# Substitutions in a minibinder against a Paenibacillus GGDEF protein

Target, a GGDEF domain-containing protein from Paenibacillus: MTGLSNRRELERCLESWDALGEPYAVILLDIDHFKAINDTYGHQTGDQILKLVAAVMVHCAPADAVCSRFGGEEFVILLRERSLDTAYRMAERIRRAILVSPTPYSGTLTVSIGVSLYPEHGGNREDVFQAADMALYRAKGEGRNRTVAAGLSA

Starting binder, 65 residues: QRPYLSPEDVTEIEDKGDYVELRDKEGRIYASPREFLEEDRPGFFAMFDPKTGEVTPYFLDLKLR

Predicted starting complex, target first:
Amino acid sequence: MTGLSNRRELERCLESWDALGEPYAVILLDIDHFKAINDTYGHQTGDQILKLVAAVMVHCAPADAVCSRFGGEEFVILLRERSLDTAYRMAERIRRAILVSPTPYSGTLTVSIGVSLYPEHGGNREDVFQAADMALYRAKGEGRNRTVAAGLSA
Amino acid sequence: QRPYLSPEDVTEIEDKGDYVELRDKEGRIYASPREFLEEDRPGFFAMFDPKTGEVTPYFLDLKLR
């Protein structure tokens, strides 16, 4: 285990927070070019990169945040936060820490991040996650190695 | 539980501008964004061990002068 919550723990947390009805931020993170890293350097190297990303997330997040692996190379942070700007700045701290991290290969590790806020970017869990996912998609399309907040690209 | 790095084990410190890099006497490489070292909390250093090729995240209680 990378020190992260599993999918079931994430769902349990969301059920609890939805019941409270209070604002929260969704931060989705995807490792840029992760398949290429695995293909070039092997799955052991890929696993080391996953552990690094997880450790950075846990270090940067507040103690009451929920950090979870969301897919093979995708991660999520849920945090009790009203300010999109504050959530964006935390995402940027994570991105910059990963950017400067030493790697087991002669390349630079980067991530792309999407950020959304309940209820501002969606009236329910599904819509808020979709907004973060769309922001993440835009970060990748705009050149990767960046954070995009939902609703900022007017 | 944080890994330990004594100041006397640090052989090199390089200021790269946006981040600081340091090495220990075993040749391990540590890096931290500068802003982490300015915060009132333990520093964060990702460690790269050239012998094993492994990256192990560190949280150092080491104040760089």

The target site comprises a helical stretch from Q48 to C60, another bearing R93, R96, A97 and V100, and the loop from S101 to P104. All structures and binding outcomes here are computed, not measured. Each variant is compared with the parent sequence, meaning the best design up to that point. Substitutions are always in the binder.

## P33R+V55T

Binder P33 rests on target A97 and V100, and binder V55 on target L52, T103 and P104. Would one anticipate weaker binding from this variant?

Prediction: Yes, weaker binding is anticipated. No reliable bound arrangement emerges. Both substitutions bring polar groups to largely nonpolar contacts, so either could be responsible.

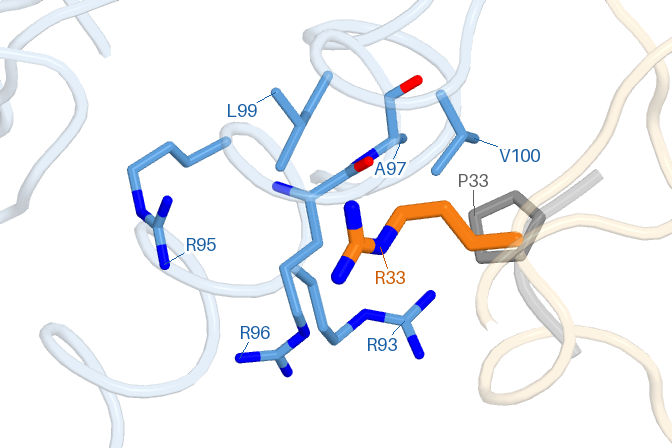
P33R on the parent's pose near target R96, A97 and V100, with the old side chain gray, the new one orange and target residues blue. These views use one predicted model apiece and draw its polar contacts as dashes; only those that persist from model to model count as bonds in the text.

## V55M

Binder V55 sits on a strand, against target L52, T103 and P104. Does methionine here give a tighter predicted hold?

Prediction: Seemingly yes, and V55M joins the parent sequence. M55 touches target Q48, I49 and P104, and its backbone hydrogen-bonds to Q48. The longer, flexible side chain probably reaches nonpolar surface that valine cannot.

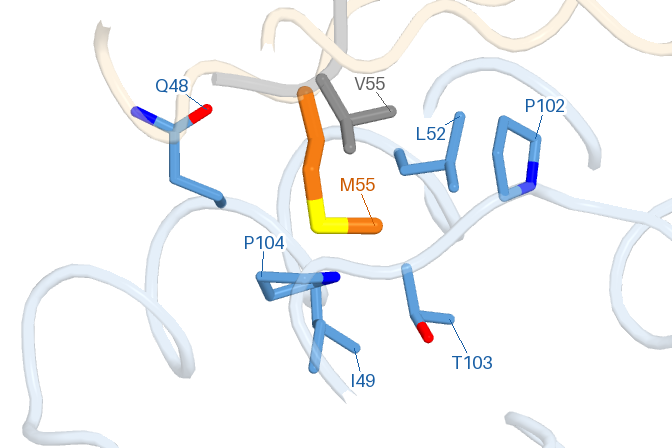
V55M with target Q48, I49, L52 and P104.

## F44E+M47L

Binder F44 covers target A55, V56 and H59, while binder M47 only grazes target P102. What does this pair do to target engagement?

Prediction: Probably much weaker engagement. The binder finds no convincing placement. Burying a charge against A55 and V56 is a plausible cause, though M47L may contribute.

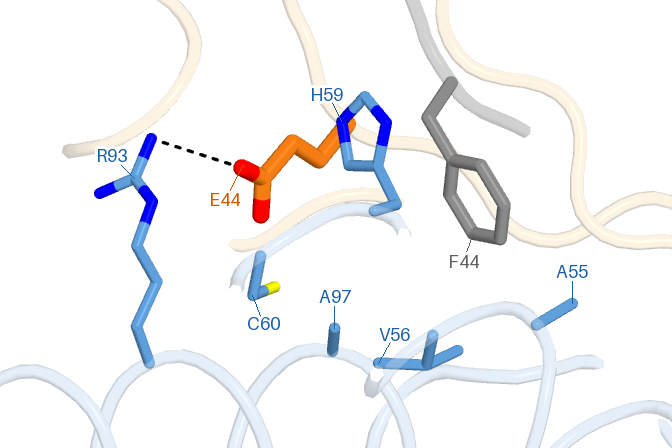
F44E with target A55, V56 and H59.

## F36L+F44I

Binder F36, in a helix, contacts target H59, C60, R93 and A97, next to the patch under binder F44. Does replacing both rings compromise predicted binding?

Prediction: Yes, severely. The modelled complex becomes uncertain. Both new residues are hydrophobic, which suggests that size or shape matters too, but their effects cannot be separated.

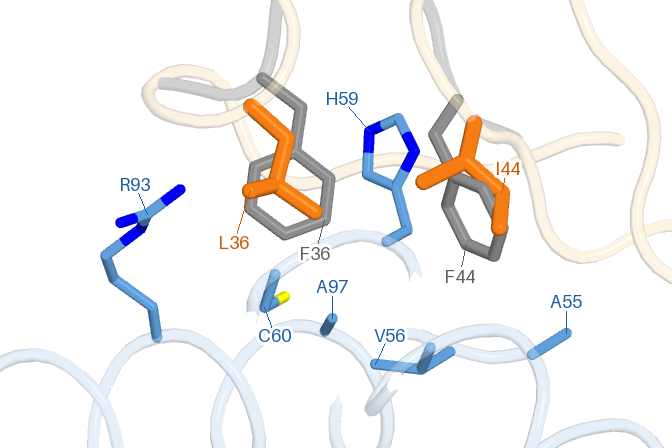
F36L+F44I with target V56, H59, C60 and A97.

## F44H

Binder F44 lies across target A55, V56 and H59. Does a histidine variant bind more tightly or more loosely in the model?

Prediction: More loosely. H44 keeps V56 and H59 but leaves A55, and the salt bridge from binder E35 to target R93 disappears. A more polar ring seems a poorer partner for this patch.

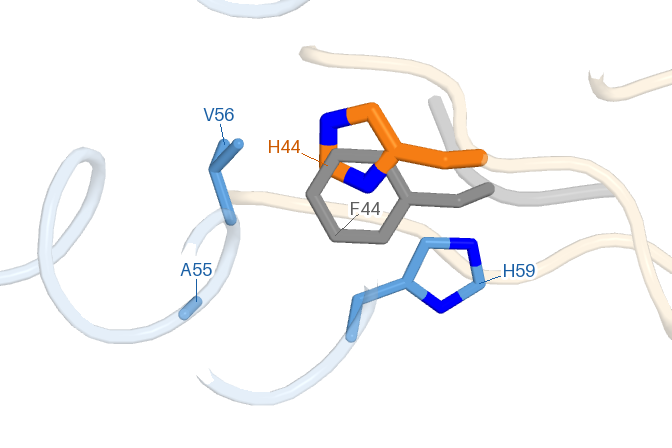
F44H with target A55, V56 and H59.

## P3K

Binder P3, in the first strand, has no lasting contact with the target. Would one anticipate weaker binding with lysine here?

Prediction: No; one would anticipate much better binding, and P3K is carried forward. K3 makes no persistent contact either, so the interface does not explain the gain. Replacing proline restores a backbone NH, which might help the strand form.

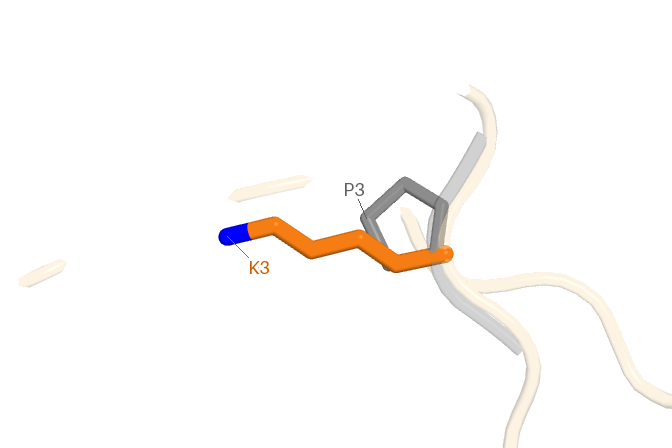
P3K, with no target residue near enough to be drawn.

## A31S

Binder A31 lightly brushes target V100 and P102. Does the serine variant hold on more tightly in the model?

Prediction: Seemingly not; its grip loosens. S31 makes the same faint contacts, which leaves the cause unclear. A hydroxyl may be unwelcome beside these nonpolar residues.

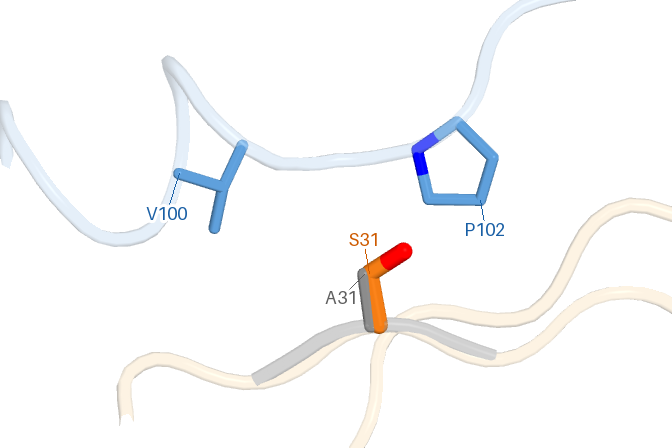
A31S with target V100 and P102.

## F48Q

Binder F48 lies against the target loop at P102, T103 and P104. What follows for engagement if it becomes glutamine?

Prediction: Probably far weaker engagement. The glutamine has no stable contact and the binder shifts, bringing its F45 onto target V56 and H59 and taking its I29 off target P102. The ring likely anchors the binder by stacking against the loop's prolines.

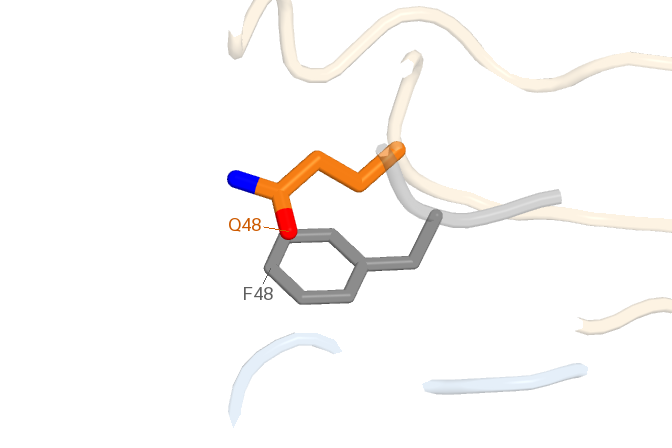
F48Q, with the parent laid onto the new pose and no target residue near enough to be drawn.

## F48Y

Binder F48 again starts on target P102, T103 and P104. Does tyrosine compromise predicted binding?

Prediction: No, it roughly matches the parent sequence, which keeps F48. Y48 touches the same loop residues. The aromatic ring appears to be what counts, with the hydroxyl merely tolerated.

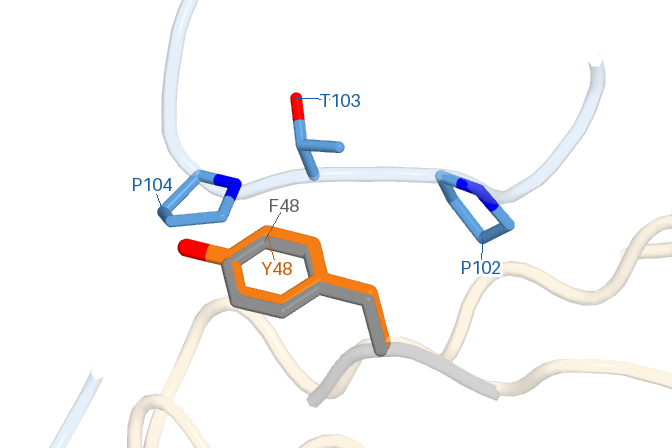
F48Y with target P102, T103 and P104.

## F36M

In the current parent sequence, binder F36 meets target H59, C60 and A97. Is the methionine variant expected to bind more tightly or more loosely?

Prediction: More loosely. M36 reaches the same residues, so the difference may lie in how well it fits. A broad, rigid ring could fill this space better than an aliphatic chain, in keeping with F36L+F44I.

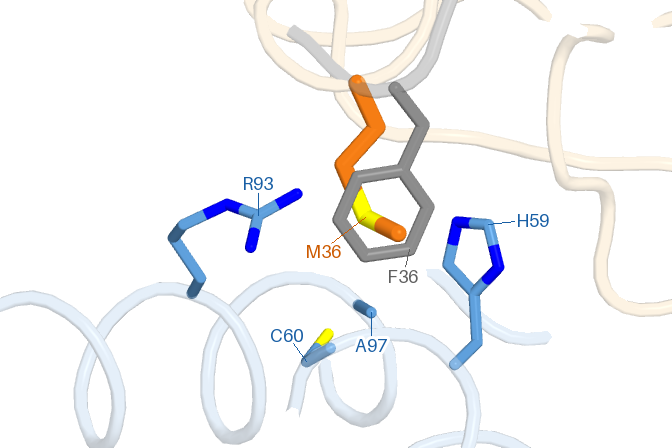
F36M with target H59, C60, R93 and A97.

## P33K

Binder P33 sits against target A97 and V100. Would one anticipate weaker binding from a lysine variant?

Prediction: Yes, much weaker binding is anticipated. As with P33R+V55T, no dependable pose is found. A long, positive side chain may be crowded here and repelled by target R93 and R96, and the binder may also need proline's rigidity.

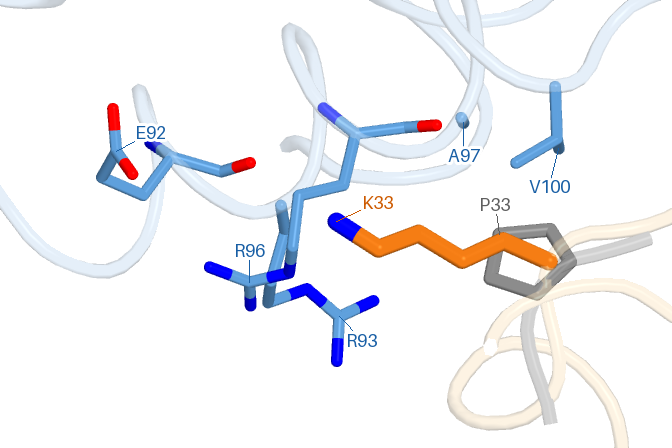
P33K on the parent's pose near target R93, R96, A97 and V100.

## F44L

Binder F44 contacts target A55, V56 and H59. Does leucine give a tighter predicted hold?

Prediction: Seemingly yes, and F44L enters the parent sequence. L44 retains these contacts and binder P57 gains target L52, although binder R41 loses a hydrogen bond to target H59. The patch apparently wants a well-fitting hydrophobic group, with no need for a ring. The earlier isoleucine variant may have suffered from its different branching or from the accompanying F36L.

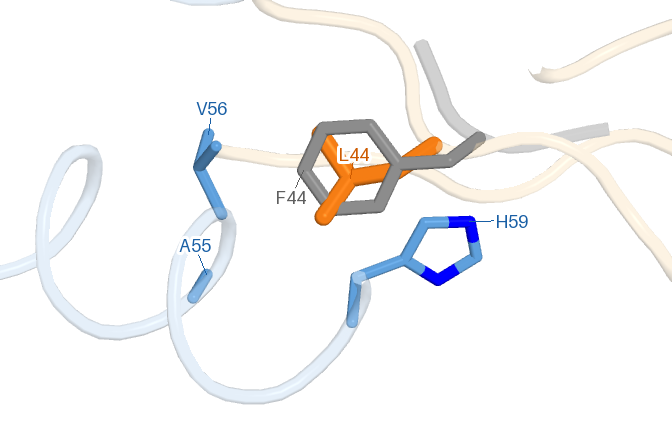
F44L with target A55, V56 and H59.

## R2K+P57A

Binder R2, in a loop, has no consistent target contact, while binder P57 rests on target L52 and A55. How does this pair affect engagement?

Prediction: Probably stronger engagement, and both substitutions are kept. K2 lies along target V58 and H59 and hydrogen-bonds to the backbone of target A61. A57 meets target A55, V56 and H59. Backbone hydrogen bonds now link binder A57 and K3 to H59, while binder F36 leaves H59 and C60. Removing proline may free the strand to approach the helix, but neither substitution can be credited alone.

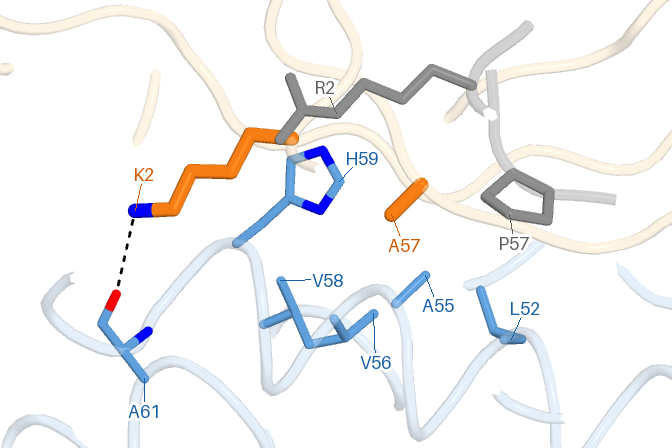
R2K+P57A with target A55, V56, V58, H59 and A61.

## Y30L

Binder Y30, on a strand, makes only glancing contact with target P102. Does leucine here compromise predicted binding?

Prediction: Yes, badly. The model no longer places the binder with confidence. So slight a contact hardly accounts for this; Y30 may instead support the binder's own fold.

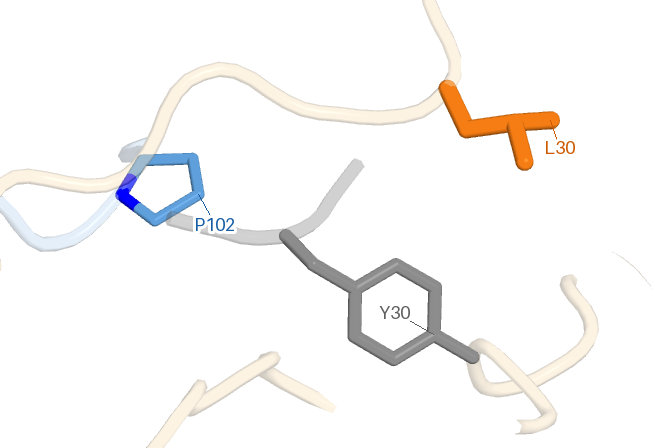
Y30L on the parent's pose near target P102.

## F48Y in the updated parent sequence

Binder F48 still lies on target P102, T103 and P104, now with F44L and R2K+P57A present. Does the tyrosine variant bind more tightly or more loosely in the model?

Prediction: Neither; it binds about as well, and F48 stays. Y48 preserves the loop contacts, again suggesting that either ring serves. Elsewhere, binder K2 leaves the target while binder F36 regains target H59 and C60.

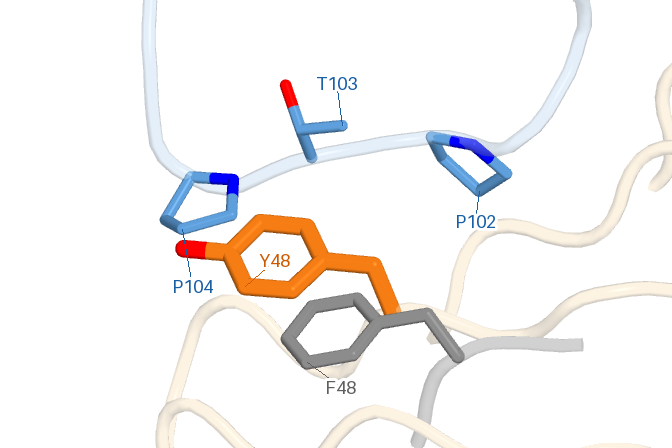
F48Y with target P102, T103 and P104.

## Q1M+T56D

Binder Q1 skims target G3, V58 and H59, and binder T56 skims target L52 and A55. Would one anticipate weaker binding from this variant?

Prediction: No, comparable binding is anticipated, and the parent sequence stands. M1 remains peripheral. D56 and binder E54 form salt bridges with target K51, but binder K3 also comes near that positive charge, and binder M55 loses target P104. The gains and losses may cancel.

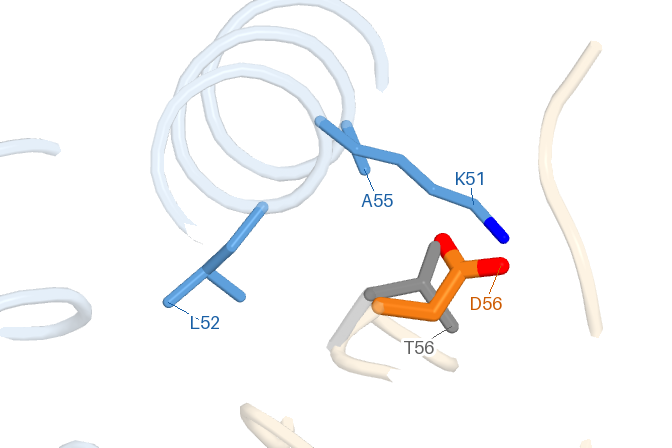
T56D with target K51, L52 and A55.

## T56D

Binder T56 sits at the fringe of target L52 and A55. Does aspartate alone give a tighter predicted hold?

Prediction: Seemingly not; its grip stays similar, and T56 is retained. D56 only brushes L52 and forms no salt bridge with target K51. That pairing therefore looks unreliable, and this position seems to contribute little.

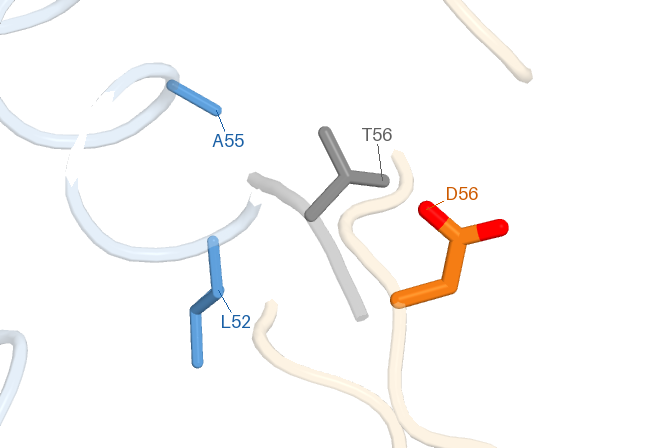
T56D with target L52 and A55.

## The resulting design

The best design carries R2K+P3K+F44L+V55M+P57A. It is predicted to bind far better than the starting binder, with a confidently modelled interface.

Final sequence: QKKYLSPEDVTEIEDKGDYVELRDKEGRIYASPREFLEEDRPGLFAMFDPKTGEMTAYFLDLKLR

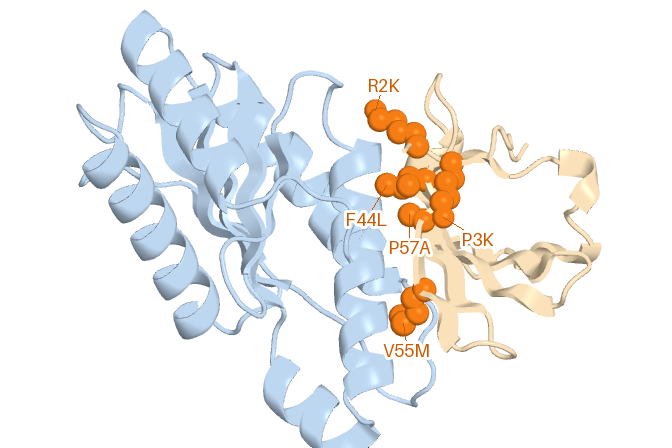
The whole final complex, with the target pale blue, the binder pale orange and side chains that differ from the start as orange spheres.

## What this target wants from a binder

The predictions favor nonpolar side chains shaped to each patch. Binder position 48 needs an aromatic ring, phenylalanine or tyrosine, against target P102 to P104. Methionine at 55 reaches from that loop to target Q48, I49 and L52. Leucine is preferred at 44, by target H59, and phenylalanine at 36, by target R93 and A97. Compact binder A31 and P33 suit the surface around target V100.

The predictions also favor lysine over proline at binder position 3 and, as a pair, K2 with A57, which come with backbone hydrogen bonds to target H59 and A61. Binder E35 and E39 pair with target R96 and R93, though neither is varied here.

The models argue against polar replacements at binder positions 31, 44 and 48, long positive side chains at 33, methionine at 36 and leucine in place of Y30. An acidic residue at 56, near target K51, brings no predicted gain.